Antibody Fv mutations at a helix-and-loop site on histidine-containing protein

A phenylalanine in a loop near the C-terminus is the most distinctive residue of this site on the target, histidine-containing protein (annotated as a transferase). All structures and binding effects here are inferred by computation, not observed.

Target sequence: MKIFRKCDNMIMINLDCLETASKLVSMCEKYKDQMDMDVIYGRYVIDACSILAVTSLVGNIVKIQANCNDNSSLQSLKNDIISIGGWVPIQFKKE

Starting Fv: VH: QVQLKESGPGLVAPSQSLSITCTVSGFSLTDKDINWVRQPPGKGLEWLGMISSSGSTTYNSALKSRLSISKDNSKSQVFLKMNSLHTDDTARYYCARSEDQFLLYWGQGTTLTVSS VL: DIQMTQSPASLSASVGETVTITCRASGNVSFYVAWYQQKQGKSPQLLVYYITLLLDGVPSRFSGSGSGTQYSLKINSLQPEDFGSYYCQHSDNYRITFGGGTKLEIK

This is the structural model for those sequences.
Amino acid sequence: MKIFRKCDNMIMINLDCLETASKLVSMCEKYKDQMDMDVIYGRYVIDACSILAVTSLVGNIVKIQANCNDNSSLQSLKNDIISIGGWVPIQFKKE
Amino acid sequence: QVQLKESGPGLVAPSQSLSITCTVSGFSLTDKDINWVRQPPGKGLEWLGMISSSGSTTYNSALKSRLSISKDNSKSQVFLKMNSLHTDDTARYYCARSEDQFLLYWGQGTTLTVSS
Amino acid sequence: DIQMTQSPASLSASVGETVTITCRASGNVSFYVAWYQQKQGKSPQLLVYYITLLLDGVPSRFSGSGSGTQYSLKINSLQPEDFGSYYCQHSDNYRITFGGGTKLEIK
């Protein structure tokens, strides 16, 4: 069972090149002892700390999901990921 | 359809305690964060606090000593409790569901008057 | 906590005019900036989030902008239904701060 905040904490990023993918992996590595982080692309769910898996997704817009109950760590991760560049803000839809 | 509705006592004496209930429908409280916001008559919005999907809480630092937010997921209810009421606490009280820290869905609000 | 200083506090304008409402942050502000509209007697409604994004159904005459410590909501070609109060918001670490509000009255 996941112990973190639900899907409304996803961040989208355009992995436009290997450098962006490498930066994403490096940023996620800083948090690996605090939370589990996944990169989601369609049906694929991969470890955000896996350089080989993340670089295989270059050229695509992906989602990052973190498994964390600590709001401060989660906000810090979000800010770091956004600083990489390529951030794609989620379009809210009211239903 | 997402809906939130506040209900409370309407009128309370100073020094007493407030309890307001937010009843939600169209979503599960285990999936979304709920925030409380108040608005004194003719004045602006003041954020009071939030309870996360996991049950963790964060409060307005100026009011933290007097606030308690809790929820009952099975009843789809969120509770705001405030102690030691002053006449300055007279306001319309809203609950609102946030999407990534933005308040997308609001209740209609309920008015609290603190008067002797 | 970061303070949001909103100006002007009140504003009168005619239909068809363009108006701008500003918020100045007291310190570093992330992309978590929003604008709300509150019509008389109603609950606030989100208009703009992530500084510049319009919620579905918000007319394109509304636009948000800003960076650093300065943020603005612009309403082009003001319509009668636009009167009411407007609030900026910043959030940081799941804590929300509102600006003091701007009351927009249509002449």

Numbering is sequential along each chain. Antibody residues are marked heavy-chain or light-chain, and unmarked residues belong to the target. Initially, both chains surround that phenylalanine, Phe92, and reach a helix bearing Asn71, Gln75, Lys78 and Ile82. Each candidate is compared with the parent sequence, the best design up to that point.

(1) Light-chain D56W replaces a CDR-L2 aspartate that only grazes Gln91, Phe92 and Lys93. Predicted affinity rises, and the mutation is carried forward. The tryptophan lies against Phe92, Lys93 and Lys94, although heavy-chain Leu104 and Tyr105 lose their packing with Lys94. Its broad ring probably covers the phenyl group and lysine methylenes better than a short carboxylate can.

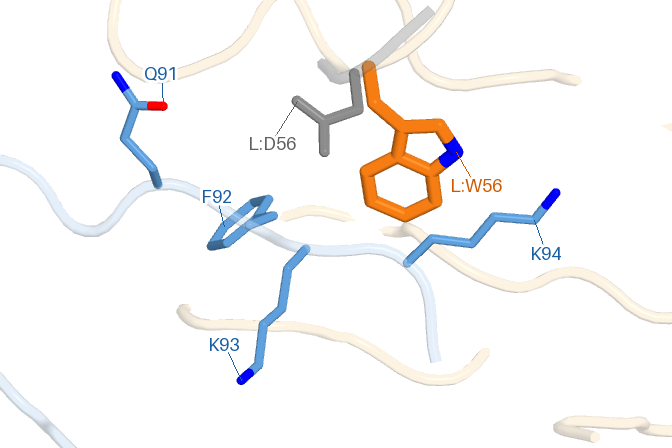
Light-chain D56W near target Gln91, Phe92, Lys93 and Lys94, with the old side chain gray, the new one orange and target residues blue. Only one of the repeated predictions is pictured each time, with dashes for its possible hydrogen bonds; a bond that most other predictions lack is treated as absent in the text.

(2) Light-chain Y94H changes a CDR-L3 tyrosine resting against Arg5 and Asn71. The candidate is predicted to bind more weakly. Histidine touches and hydrogen-bonds to Asn71 but misses Arg5, and light-chain Tyr50 leaves Pro89. The new bond apparently does not compensate for a smaller, more polar ring.

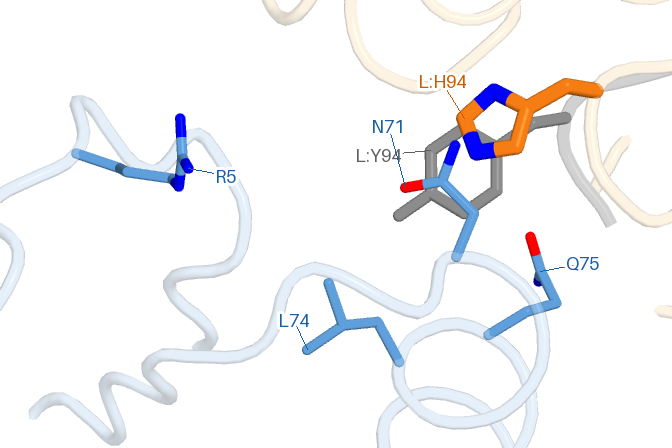
Light-chain Y94H near target Arg5, Asn71, Leu74 and Gln75.

(3) Heavy-chain S52R/L104F and light-chain L55P replace a serine brushing Arg5 and two leucines contacting Phe92. Predicted affinity falls sharply, and no reliable binding arrangement emerges. Arginine may repel Arg5, or the other mutations may distort the pocket around Phe92.

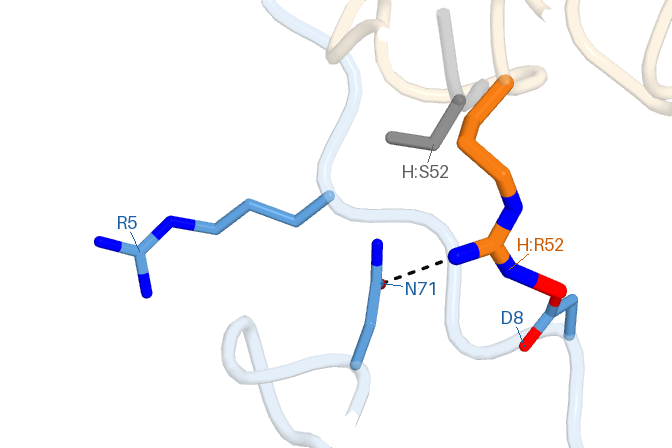
Heavy-chain S52R near target Arg5, Asp8 and Asn71.

(4) Light-chain Y49I/Y94R removes a framework tyrosine that touches Phe92 and hydrogen-bonds to its backbone, plus the tyrosine against Arg5 and Asn71. The pair is expected to reduce affinity greatly, and the Fv cannot be placed with confidence. Isoleucine cannot supply the side-chain hydrogen bond, and arginine brings positive charge near Arg5; either could matter.

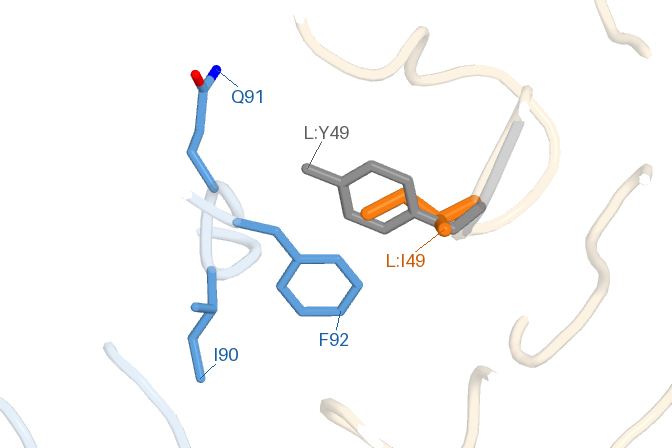
Light-chain Y49I, overlaid on the parent pose, near target Ile90, Gln91 and Phe92.

(5) Heavy-chain S56T/L104I/Y105E alters a serine grazing Asn69 and Asn71, a leucine against Phe92, and a tyrosine hydrogen-bonded to the Glu95 backbone. Predicted affinity is lower. Isoleucine still meets Phe92, but threonine and glutamate hold no lasting contact, and light-chain Asn93 loses its hydrogen bond to Ser72. Trading the backbone bond for an acid near Glu95 may contribute.

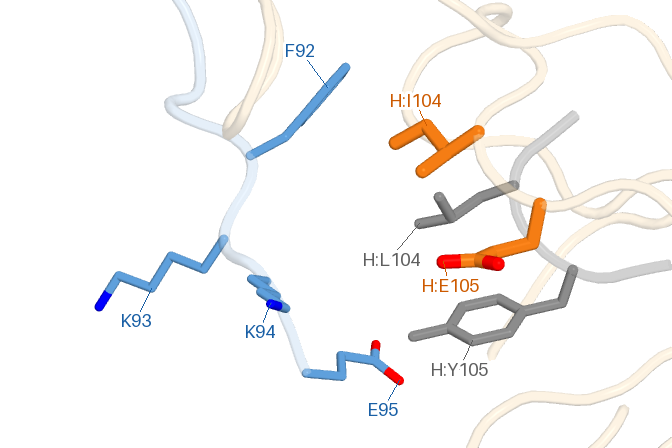
Heavy-chain L104I/Y105E near target Phe92, Lys93, Lys94 and Glu95.

(6) Heavy-chain S54N and light-chain F31Y change a serine that touches Arg5 and hydrogen-bonds to Asn69, and a CDR-L1 phenylalanine against Ile82 and Trp87. This candidate is predicted to bind more tightly and becomes the parent sequence. Tyrosine keeps both nonpolar contacts, while asparagine only skims Cys68, Asn69 and Asn71. Heavy-chain Asp33 and light-chain Tyr94 both release Arg5, so the contacts do not explain the gain.

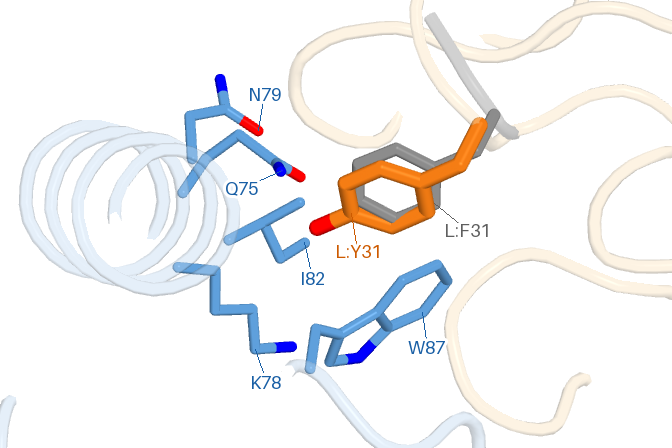
Light-chain F31Y near target Gln75, Lys78, Asn79, Ile82 and Trp87.

(7) Light-chain Y94Q replaces the tyrosine, which now touches Asn71 and hydrogen-bonds to Lys78. Predicted affinity falls. Glutamine keeps only the Asn71 contact, and the bond from light-chain Asn93 to Ser72 disappears. Together with the histidine result, this suggests a preference for a large aromatic ring.

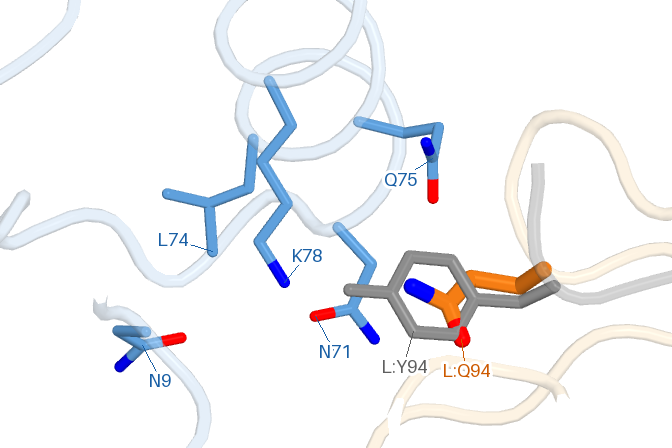
Light-chain Y94Q near target Asn9, Asn71, Leu74, Gln75 and Lys78.

(8) Heavy-chain E99M and light-chain Y31M/N93Q replace a glutamate against Phe92 and near the like-charged Asp8 and Glu95, the tyrosine on Ile82 and Trp87, and an asparagine bonded to Ser72. The combination is expected to reduce affinity. Heavy-chain Met99 retains Phe92 without the repulsion, and light-chain Gln93 keeps Ser72 and adds Gln75. However, light-chain Met31 misses Ile82, a loss that may outweigh those benefits.

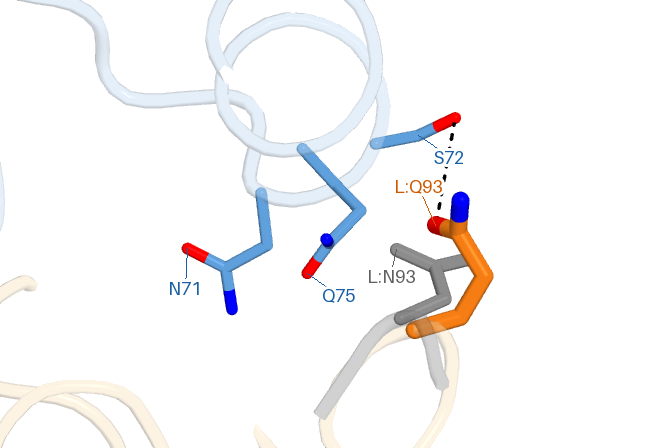
Light-chain N93Q near target Asn71, Ser72 and Gln75.

(9) Light-chain Y31L/Y32I/L55S shrinks side chains that contact Ile82 and Trp87, Gln75, and Phe92, respectively. Predicted affinity is much lower. Leucine misses Trp87, isoleucine scarcely reaches Gln75, and serine leaves Phe92. Light-chain Tyr49 gains a bond to the Ile90 backbone, but thinner packing across the site probably dominates.

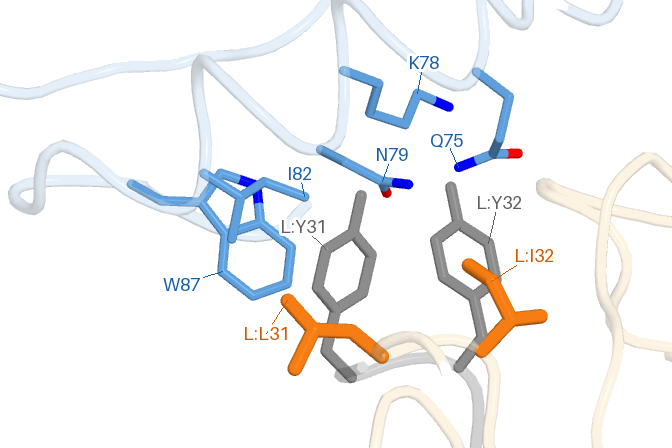
Light-chain Y31L/Y32I near target Gln75, Lys78, Asn79, Ile82 and Trp87.

(10) Heavy-chain S56E and light-chain Y50H change the serine grazing Asn69 and Asn71 and a CDR-L2 tyrosine against Trp87 and Pro89. Predicted affinity is essentially unchanged, and the parent sequence stays. Glutamate bonds to the Asn71 backbone but approaches the like-charged Asp70, while histidine keeps Trp87 and loses Pro89. Heavy-chain Asp33 regains its Arg5 salt bridge, so gains and losses may cancel.

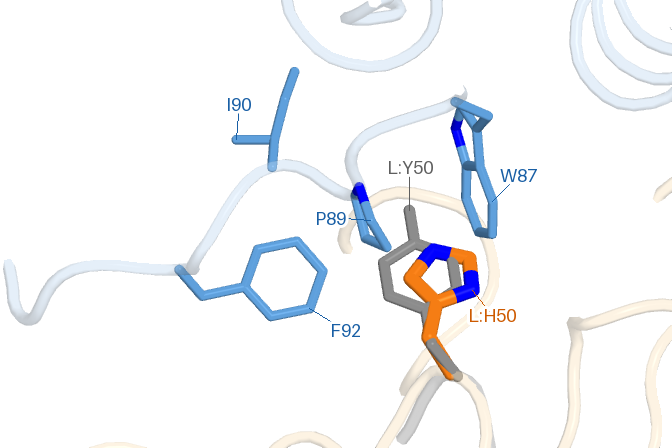
Light-chain Y50H near target Trp87, Pro89, Ile90 and Phe92.

(11) Heavy-chain D31Y and light-chain Y49F replace a CDR-H1 aspartate touching Lys6 and the tyrosine bonded to the Phe92 backbone. The candidate is predicted to bind far more weakly, and its position on the target is uncertain. The missing hydroxyl is a plausible cause, though the added heavy-chain bulk could also be responsible.

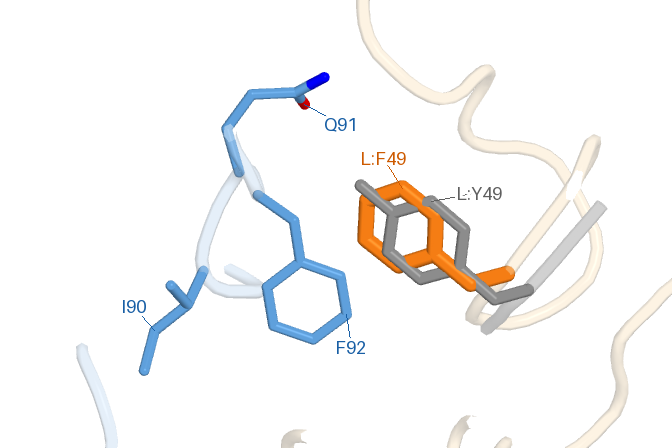
Light-chain Y49F near target Ile90, Gln91 and Phe92.

(12) Heavy-chain N54K/R97Q/E99D alters the asparagine skimming Cys68, Asn69 and Asn71, a CDR-H3 arginine salt-bridged to Glu95, and the glutamate against Phe92. Predicted affinity falls steeply. Lysine bonds to Asn67 and touches Asn69, and aspartate retains Phe92, but glutamine has no stable partner. The lost salt bridge is a likely contributor.

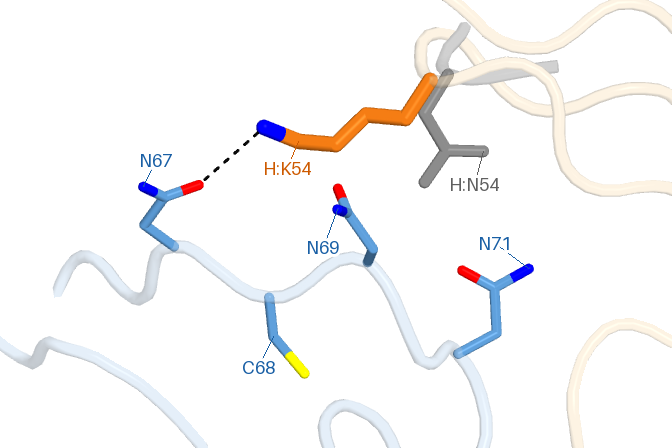
Heavy-chain N54K near target Asn67, Cys68, Asn69 and Asn71.

(13) Heavy-chain S52T and light-chain Y50Q/Y94F change a serine bonded to Asn71, the tyrosine on Trp87 and Pro89, and the tyrosine contacting Asn71 and Lys78. Predicted affinity is higher, and all three are carried forward. Threonine keeps the Asn71 bond, glutamine hydrogen-bonds to the Ile90 backbone, and phenylalanine rests against Asn71 and Gln75. Heavy-chain Asp33 regains Arg5 and heavy-chain Asp100 reaches Phe92, while light-chain Leu55 leaves it. The new backbone bond may anchor the loop, but this comparison cannot separate the mutations.

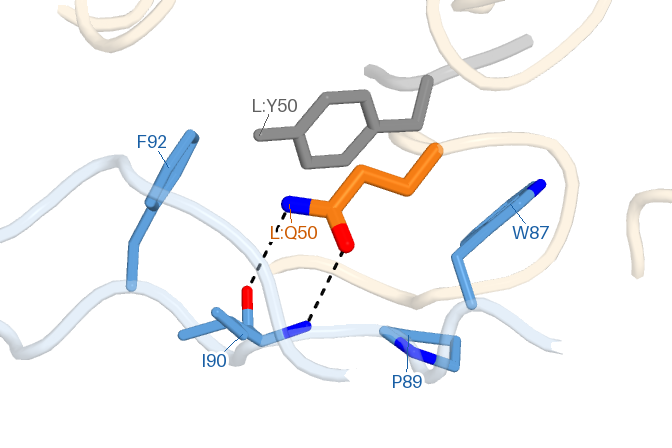
Light-chain Y50Q near target Trp87, Pro89, Ile90 and Phe92.

(14) Light-chain Q50H replaces the glutamine bonded to the Ile90 backbone. This single mutation is expected to reduce affinity greatly. Histidine leans on Trp87 instead, and heavy-chain Thr52 and Asn54 lose their bonds to Asn71. Glutamine's flexible amide seems able to reach a backbone partner that neither histidine nor tyrosine engages.

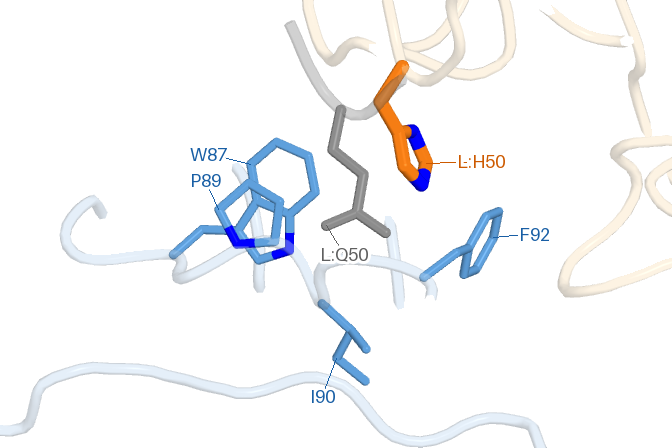
Light-chain Q50H near target Trp87, Pro89, Ile90 and Phe92.

(15) Heavy-chain T52S and light-chain Q50H change residues bonded to Asn71 and the Ile90 backbone, respectively. Predicted affinity is far lower. Serine only brushes Asn71, histidine again meets Trp87, and light-chain Tyr31 loses its hydrogen bond and packing with Lys78. Given candidate 14, the histidine probably suffices to explain the drop.

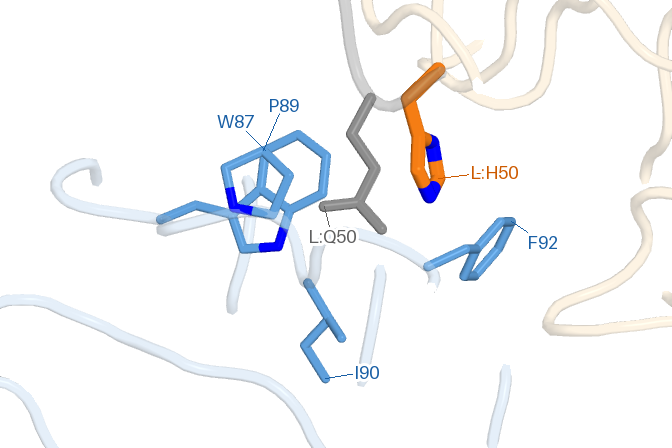
Light-chain Q50H near target Trp87, Pro89, Ile90 and Phe92.

(16) Heavy-chain T52S and light-chain F94Y revert the threonine bonded to Asn71 and the phenylalanine against Asn71 and Gln75. Predicted affinity holds about level, and the parent sequence is retained. Both restored residues still engage Asn71. This candidate differs from candidate 6 only by light-chain Y50Q, which points to that glutamine as the main source of the gain in candidate 13.

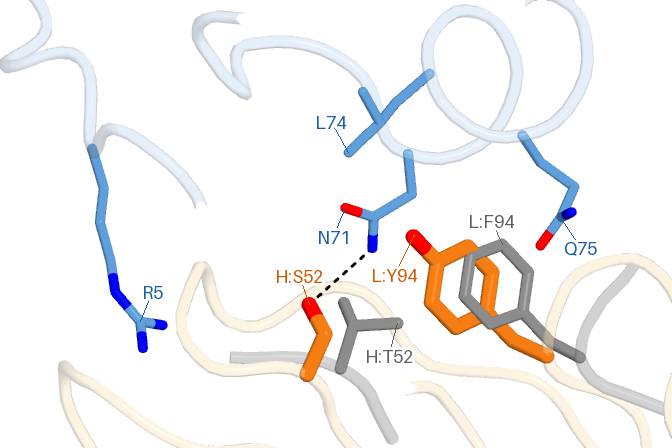
Light-chain F94Y and heavy-chain T52S near target Arg5, Asn71, Leu74 and Gln75.

(17) Heavy-chain K32L and light-chain Y32H/L53F replace a lysine salt-bridged to Glu95, a tyrosine that touches and hydrogen-bonds to Gln75, and a leucine against Pro89 and Gln91. The candidate is predicted to bind much more weakly, with no dependable model of the complex. Charge loss, a smaller ring and crowding at Pro89 are all possible causes.

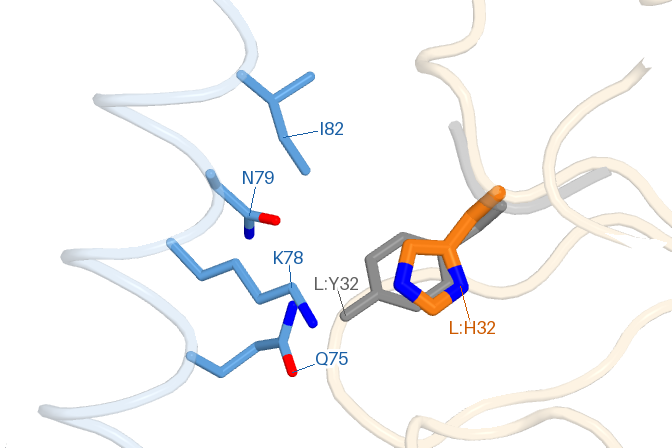
Light-chain Y32H, overlaid on the parent pose, near target Gln75, Lys78, Asn79 and Ile82.

(18) Heavy-chain D31G/E99M/L104T changes an aspartate now lacking a persistent contact, and the glutamate and leucine against Phe92. Predicted affinity falls heavily, and the binding orientation is unresolved. The smaller, polar threonine may weaken the Phe92 pocket, or glycine may loosen CDR-H1.

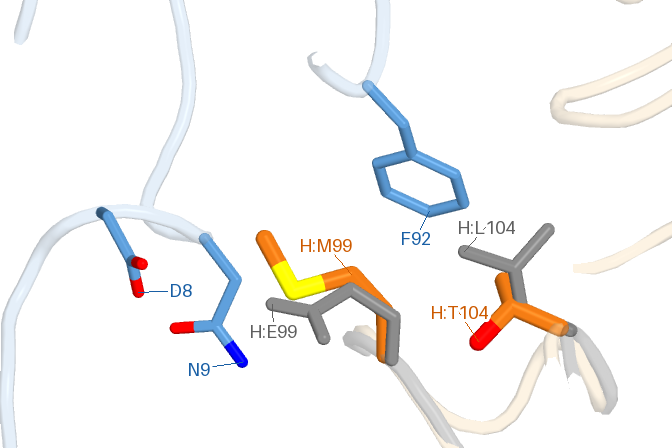
Heavy-chain E99M/L104T, overlaid on the parent pose, near target Asp8, Asn9 and Phe92.

Candidate 13 is the best design overall, carrying heavy-chain S52T/S54N and light-chain F31Y/Y50Q/D56W/Y94F. Its interface is modelled with confidence, and it is predicted to bind far more tightly than the starting Fv.

Final Fv: VH: QVQLKESGPGLVAPSQSLSITCTVSGFSLTDKDINWVRQPPGKGLEWLGMITSNGSTTYNSALKSRLSISKDNSKSQVFLKMNSLHTDDTARYYCARSEDQFLLYWGQGTTLTVSS VL: DIQMTQSPASLSASVGETVTITCRASGNVSYYVAWYQQKQGKSPQLLVYQITLLLWGVPSRFSGSGSGTQYSLKINSLQPEDFGSYYCQHSDNFRITFGGGTKLEIK

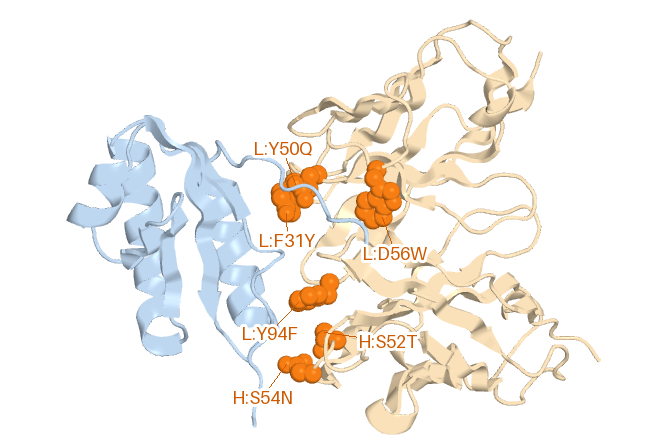
The final complex, with the target pale blue, the Fv pale orange and side chains that differ from the start as orange spheres.

The predictions favor a binder that encloses Phe92 and hydrogen-bonds to the backbone of its loop. Heavy-chain Phe102 and Leu104 and light-chain Tyr49 and Trp56 supply nonpolar and aromatic surface, while light-chain Gln50 and Tyr49 bond to the backbones of Ile90 and Phe92. Along the helix, large aromatics are favored: light-chain Tyr31 over Ile82 and neighboring Trp87, light-chain Tyr32 at Gln75, and phenylalanine or tyrosine at light-chain position 94 beside Asn71. Small polar residues at heavy-chain positions 52 and 54 suit Asn69 and Asn71. Complementary charges complete the modelled interface, with heavy-chain Lys32 and Arg97 at Glu95, heavy-chain Asp33 at Arg5, and heavy-chain Asp100 at Lys78.

The predictions disfavor histidine in place of light-chain Gln50, and histidine or glutamine at light-chain position 94. With less certainty, because these mutations come only in combinations, they also disfavor replacing light-chain Tyr49, shrinking the CDR-L1 aromatics or the leucines near Phe92, and removing the positive charges that meet Glu95.